The target was Protein C10 from Xenopus tropicalis. Its site was a largely hydrophobic surface formed by several helices and their adjoining loops, one of them rich in proline, with charged residues among the nonpolar ones.

Target sequence: MSSLQRSAPASQNVSLPLEQVKEALGEVLNALQSPTGSARLEEARENSGNDLGKVLQLLLPAAVQIQQEVLQNYGFSPDGEGVLRFARLVKSYESQDPEIAAMSSKLKSFFLPPLPLPPHAGLSAPSS

The binder was an antibody Fv, which started as: VH: QVQLVQSGAEVKKPGASVKVSCKASGYTFIYYPINWMRQAPGQGLEWMGWIYPLILDTKYADKFQGRVTFTLDTSISTAYMELSRLRSDDTAVYYCARYYYSDGIYRLYWGQGTLVTVSS VL: DVVMTQSPLSLPVTLGQPASISCRSSQSFSDSGGYAVLHWYLQKPGQSPQLLIYKISNRFSGVPDRFSGSGSGTDFTLKISRVEAEDVGVYYCMQDNFQTITFGQGTKLEIK

All structures and outcomes were computed rather than measured, with effects on binding inferred from the modelled interfaces. Numbering is sequential along each chain, and antibody residues are always marked heavy or light. Each round was built on and compared with the reference, the best design up to that point.

In the starting model, heavy Leu54, Ile55 and Leu56 of CDR-H2 lay against the target helices. Light Tyr35 and Phe98 both reached target Leu52 and Pro113, and light Lys55 formed a salt bridge with target Asp51.

Round 1 introduced light Q99Y, and predicted affinity increased. The glutamine in CDR-L3 had rested only on target Leu115. Tyrosine kept that contact, extended over target Leu112 and Pro113, and hydrogen-bonded to the Pro113 backbone. A ring with a polar tip probably suited this loop of nonpolar side chains and accessible backbone. The variant became the reference.

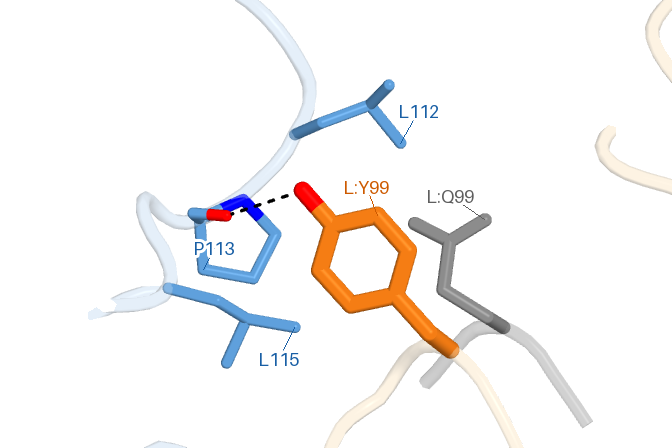
Light Q99Y, with the old side chain in gray, the new one in orange, and target Leu112, Pro113 and Leu115 in blue. Here and below, any dashes link polar atoms that lie close in one sampled model; the discussion ignores those that don't recur across predictions.

Heavy T28S, in round 2, left computed binding about the same. Neither side chain at this CDR-H1 position engaged the target consistently. Contacts shifted nearby to no net benefit, and the threonine stayed.

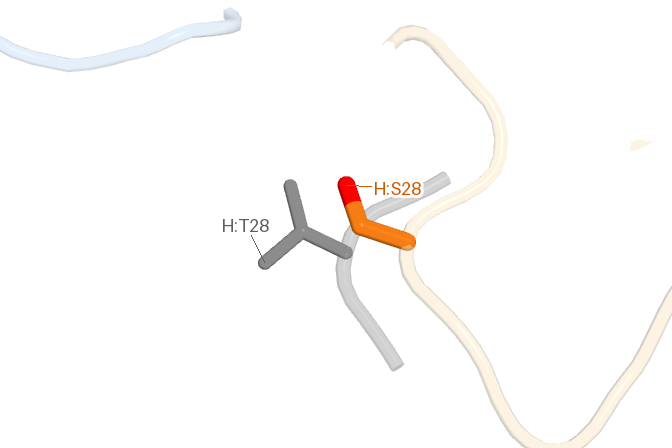
Heavy T28S, with no target residue close enough to draw.

Round 3 tested heavy Y52F, which came out level in the prediction. The CDR-H2 tyrosine had hydrogen-bonded to the backbone of target Phe111 and leaned on target Leu112. Phenylalanine lost the bond but kept Leu112 and added target Leu60, so extra packing may have offset the missing hydroxyl in this background. The reference was unchanged.

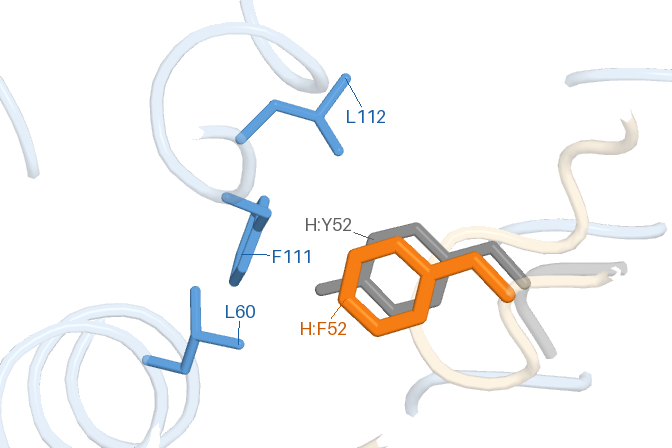
Heavy Y52F beside target Leu60, Phe111 and Leu112.

With light S32L in round 4, predicted affinity was slightly higher. The CDR-L1 serine had grazed target Pro116, whereas leucine brushed target Leu115. A hydrophobic residue may have matched this nonpolar stretch better, although contact remained marginal. The mutation was kept.

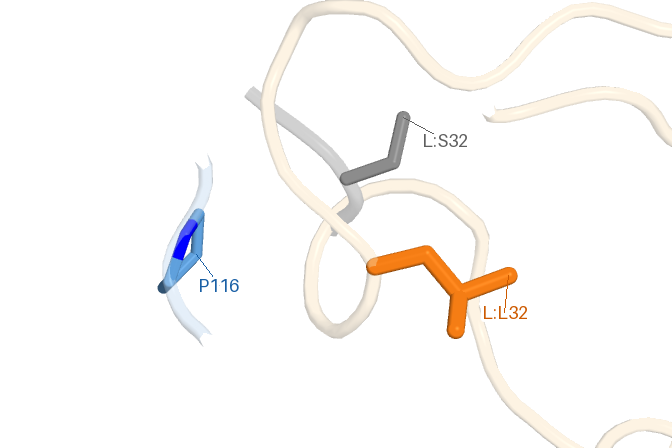
Light S32L near target Pro116.

Round 5, light G33V, made no appreciable difference to computed binding. Valine turned glycine's glancing contacts with target Leu115 and Pro116 into firmer packing and also reached target Leu123. Elsewhere, however, heavy Leu56 let go of target Leu84 and light Phe98 of target Leu112, perhaps cancelling the gain. Glycine was retained.

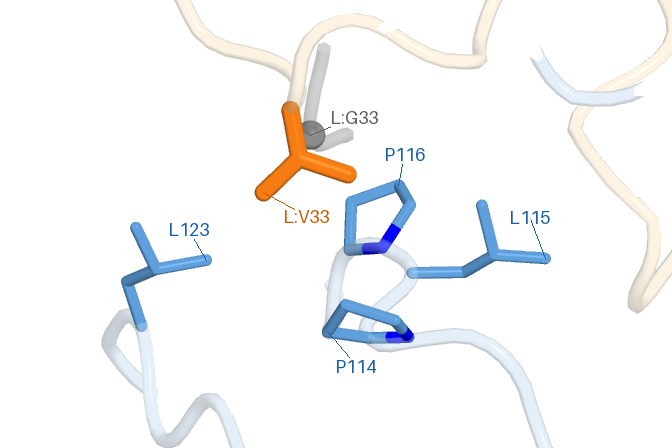
Light G33V with target Pro114, Leu115, Pro116 and Leu123.

Heavy T28S recurred in round 6 and came out slightly ahead in the prediction. Again, neither residue had a stable target partner, so the contacts did not explain this small effect. Serine entered the reference.

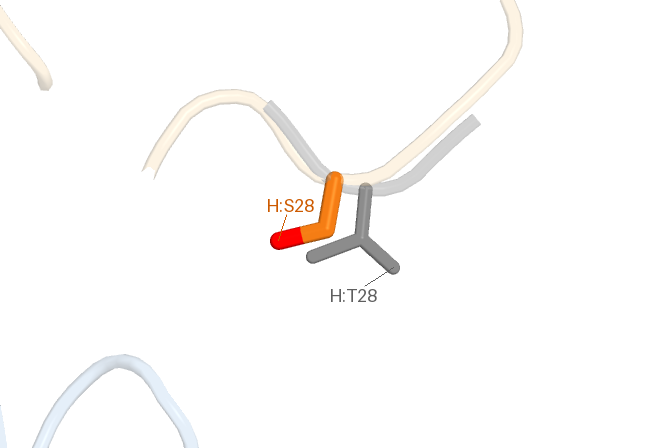
The heavy T28S position, with no target residue within drawing range.

In round 7, heavy D57E made computed binding go up. The CDR-H2 aspartate had scarcely reached target Lys108, while glutamate lay against it and formed a salt bridge. Since the charge was the same, the extra methylene probably supplied the necessary reach. This mutation was carried forward.

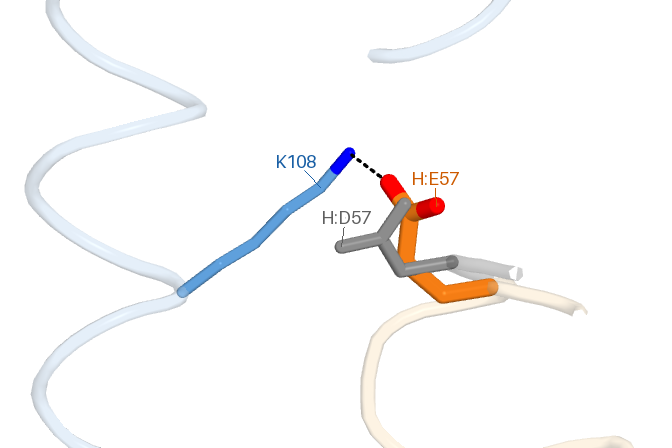
Heavy D57E next to target Lys108.

Round 8 repeated heavy Y52F on the updated reference, and predicted affinity was lower. As before, the bond to the target Phe111 backbone was exchanged for contact with target Leu60. This time heavy Leu56 also lost a backbone hydrogen bond to target Lys91, and light Tyr99 came off target Leu112. The cost of removing the hydroxyl apparently depended on the surrounding sequence, and tyrosine stayed.

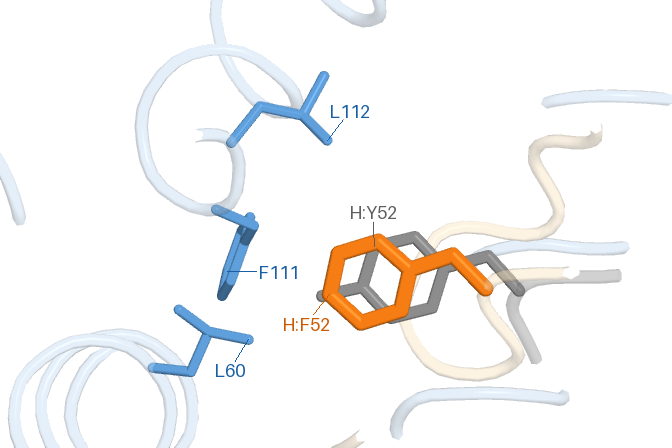
Heavy Y52F among target Leu60, Phe111 and Leu112.

Round 9 combined heavy Y31M + light S30V, and the pair was expected to enhance affinity. In CDR-H1, the tyrosine had contacted target Val64, while methionine covered both target Pro61 and Val64, plausibly because a flexible chain fitted the helix surface more closely. Light position 30 had no lasting target contact before or after. Neither mutation was tested alone, so neither could be given the credit, and both joined the reference.

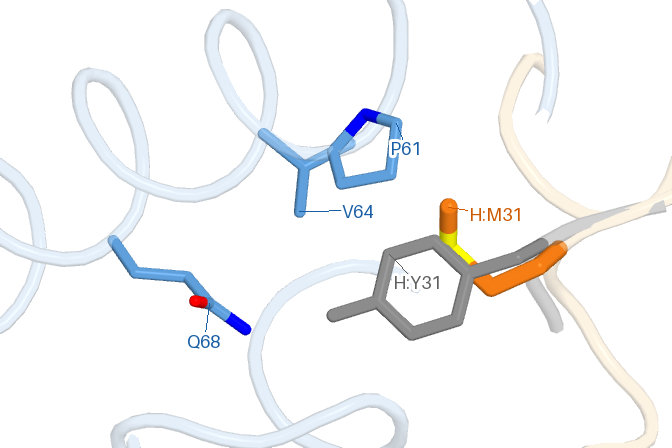
Heavy Y31M with target Pro61, Val64 and Gln68.

Heavy Y52I followed in round 10, and predicted affinity decreased sharply. Isoleucine could not hydrogen-bond to the target Phe111 backbone and only skimmed target Leu112. The salt bridge from light Lys55 to target Asp51 also disappeared. Hydrophobicity alone seemed no substitute for the ring, and the mutation was dropped.

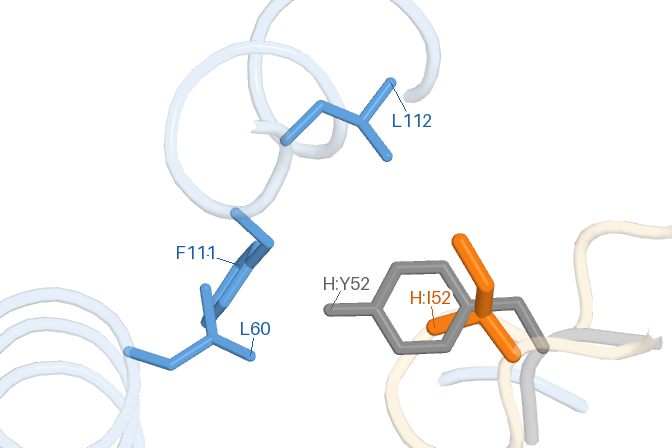
Heavy Y52I alongside target Leu60, Phe111 and Leu112.

Round 11, heavy Y52N, came out far behind in the prediction. Although asparagine can donate hydrogen bonds, it made none to target Phe111 and hardly met target Leu112. Light Lys55 again lost its salt bridge. Taken with the phenylalanine and isoleucine results, this suggested that the aromatic ring mattered most and the hydroxyl added a smaller, context-dependent benefit. The reference kept tyrosine.

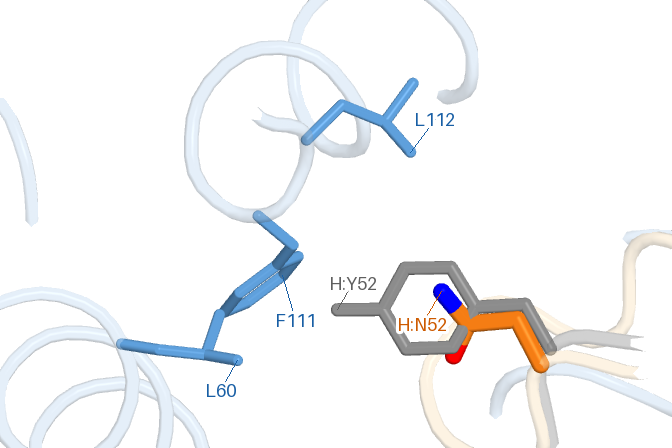
Heavy Y52N shown with target Leu60, Phe111 and Leu112.

For heavy E57D + light V37I in round 12, predicted affinity was essentially unchanged. Shortening the acid removed its packing and salt bridge with target Lys108, while light position 37 had no steady target contact in either form. Heavy Tyr101 picked up target Lys54, and light Tyr35 traded packing on target Pro114 for a hydrogen bond to its backbone. These shifts may have compensated, but the contribution of light V37I was not isolated. Neither mutation was adopted.

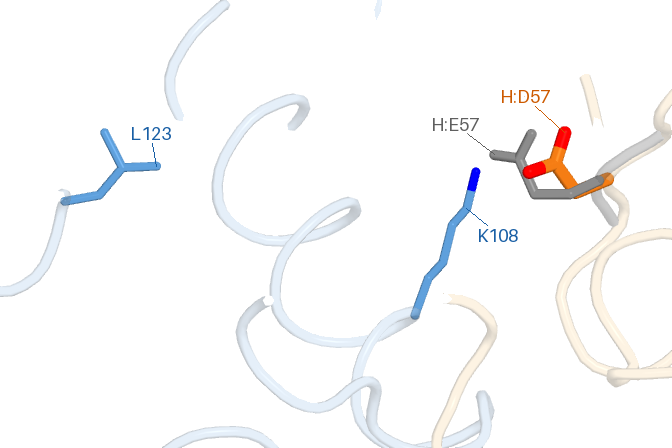
Heavy E57D with target Lys108 and Leu123.

Round 13 brought light T100I, and computed binding went up slightly. Neither residue at this CDR-L3 position held a contact with the target. An indirect effect on the neighbouring light Phe98 and Tyr99 was conceivable, but the contacts gave no explanation. Isoleucine was carried forward.

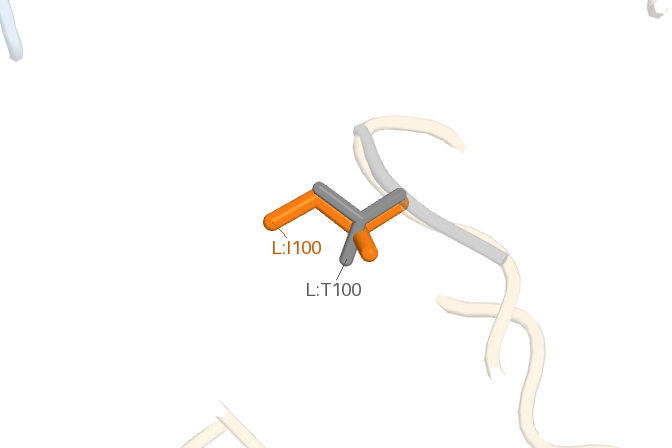
Light T100I, with no target residue near enough to show.

Heavy Y99H, in round 14, had little effect on predicted affinity. The CDR-H3 tyrosine had sat against target Leu56, a contact histidine did not maintain. Gains elsewhere, including heavy Ile30 on target Val83, may have balanced the loss. The reference stood.

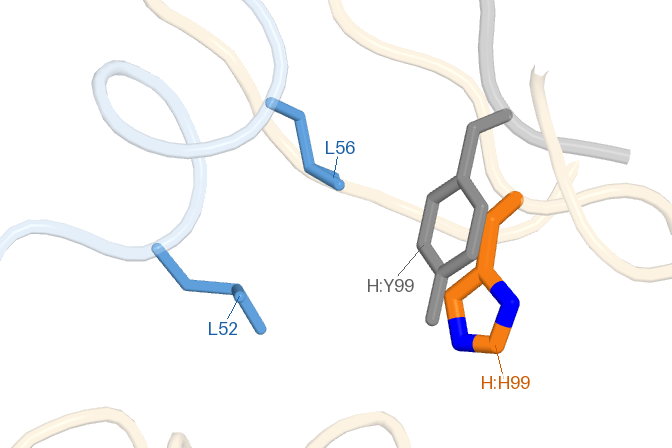
Heavy Y99H near target Leu52 and Leu56.

In round 15, light D96V sent computed binding steeply down. The CDR-L3 aspartate had made only faint contact with target Leu52, and valine made no stable contact. Yet the antibody shifted on the target: heavy Tyr32 lost its hydrogen bond to the target Leu56 backbone, heavy Tyr99 left the same leucine, and light Tyr35 left target Pro113. The aspartate may therefore have helped position the binding loops, and it was retained.

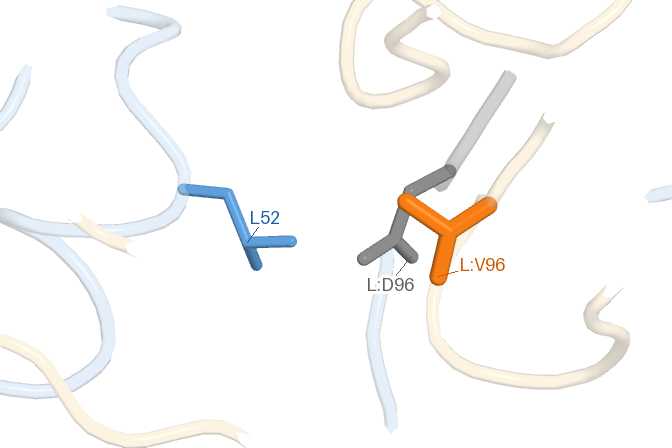
Light D96V beside target Leu52.

Round 16 tested heavy P53W, and predicted affinity was much lower. Despite its size, tryptophan merely grazed target Leu84, as proline had. Meanwhile heavy Thr74 lost its packing on that leucine, heavy Tyr32 its hydrogen bond, and light Tyr99 its packing on target Pro113. Proline probably supported a CDR-H2 shape that the bulky replacement disturbed. The variant was set aside.

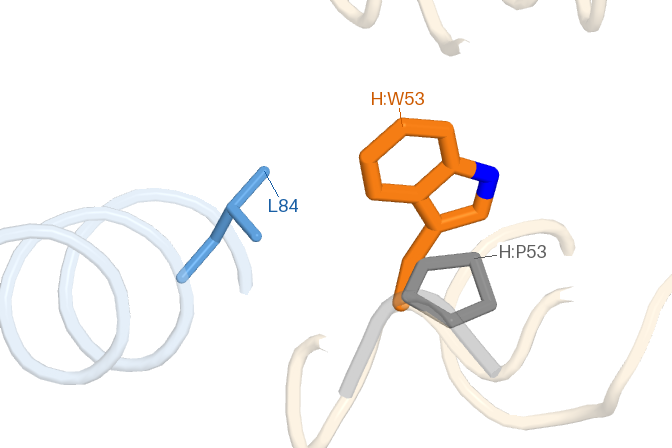
Heavy P53W next to target Leu84.

Heavy Y32W, in round 17, was expected to reduce affinity greatly. The CDR-H1 tyrosine had both rested on target Leu56 and hydrogen-bonded to its backbone. Tryptophan preserved only the packing, and light Tyr35 and Tyr99 both lost their packing on target Pro113. The larger indole presumably could not put a donor where the hydroxyl had been. Tyrosine remained.

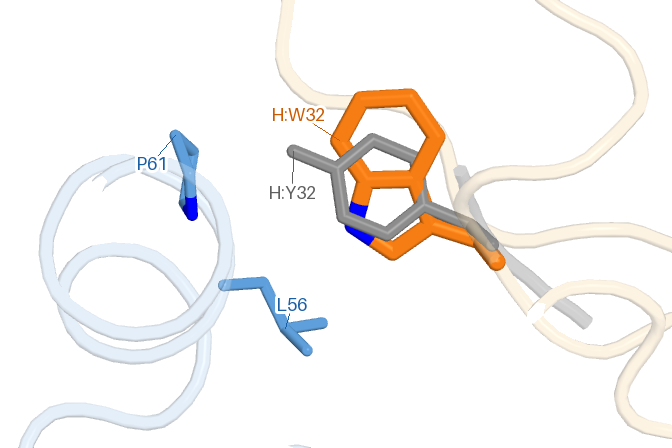
Heavy Y32W with target Leu56 and Pro61.

With heavy I55D in round 18, the design fell far behind in the prediction. Isoleucine had nestled against target Lys108, Phe111 and Leu112. The mutant could not be placed reliably on the target, so its contacts were unknown. Burying a carboxylate in this mostly nonpolar patch was probably too costly, even with a lysine nearby. The mutation was discarded.

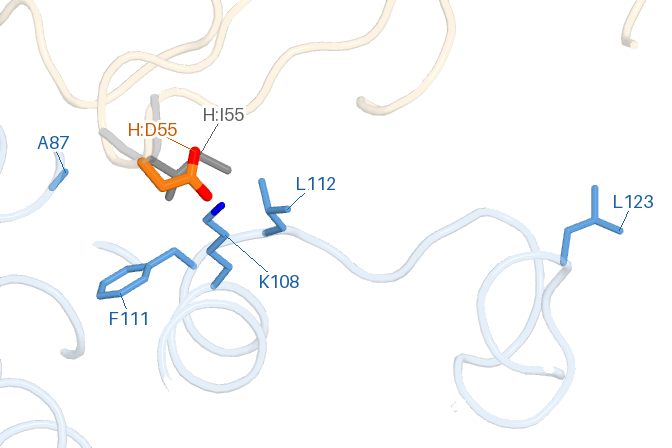
Heavy I55D among target Ala87, Lys108, Phe111, Leu112 and Leu123.

Round 19 introduced light G34A, and predicted affinity decreased. The CDR-L1 glycine had lightly touched target Asn50 and Pro116, while alanine brushed only Asn50. Farther away, heavy Glu57 lost its packing against target Lys108, as did heavy Tyr99 against target Leu56. The loop may have needed glycine's backbone freedom, though the local contacts did not establish that. Alanine was not kept.

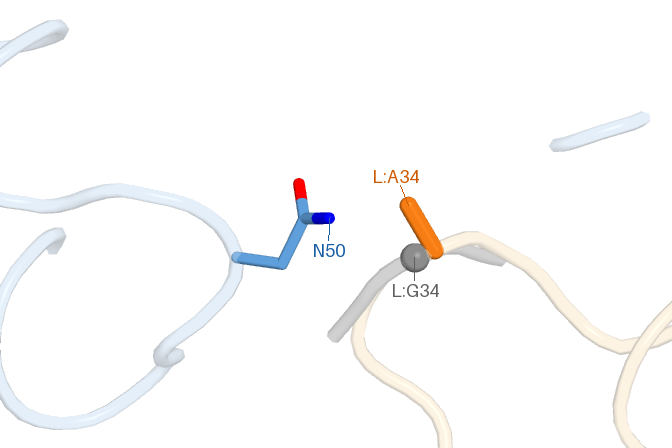
Light G34A near target Asn50.

The best design overall was the reference established in round 13, with far higher predicted affinity than the start and a confidently modelled interface. It carried heavy T28S + Y31M + D57E and light S30V + S32L + Q99Y + T100I.

Final sequence: VH: QVQLVQSGAEVKKPGASVKVSCKASGYSFIMYPINWMRQAPGQGLEWMGWIYPLILETKYADKFQGRVTFTLDTSISTAYMELSRLRSDDTAVYYCARYYYSDGIYRLYWGQGTLVTVSS VL: DVVMTQSPLSLPVTLGQPASISCRSSQSFVDLGGYAVLHWYLQKPGQSPQLLIYKISNRFSGVPDRFSGSGSGTDFTLKISRVEAEDVGVYYCMQDNFYIITFGQGTKLEIK

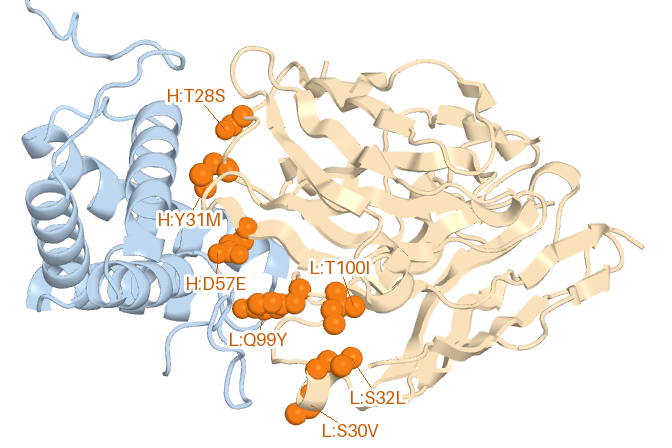
The whole final complex, with the target in pale blue, the antibody in pale orange, and side chains that differ from the start as orange spheres.

Against this target, the predictions favored a hydrophobic interface secured by a few well-placed polar bonds. Aliphatic residues at heavy 54, 55 and 56 covered the helices, flanked by heavy Ile30 and Met31, the latter tested only as part of a pair. Aromatic residues at heavy 101 and 106 and light 35 and 98 gathered around the target stretch from Leu52 to Gln57. Tyrosine was preferred at heavy 32, heavy 52 and light 99, where it combined packing with hydrogen bonds to the target backbone at Leu56, Phe111 and Pro113, respectively. Glutamate at heavy 57 had the length to pair with target Lys108, although aspartate was tolerated alongside light V37I, and light Lys55 complemented target Asp51.

The predictions disfavored an acid at heavy 55, a nonaromatic residue at heavy 52, and tryptophan at heavy 32. They also argued for preserving heavy Pro53, light Asp96 and light Gly34, which hardly contacted the target but may have shaped the loops that did.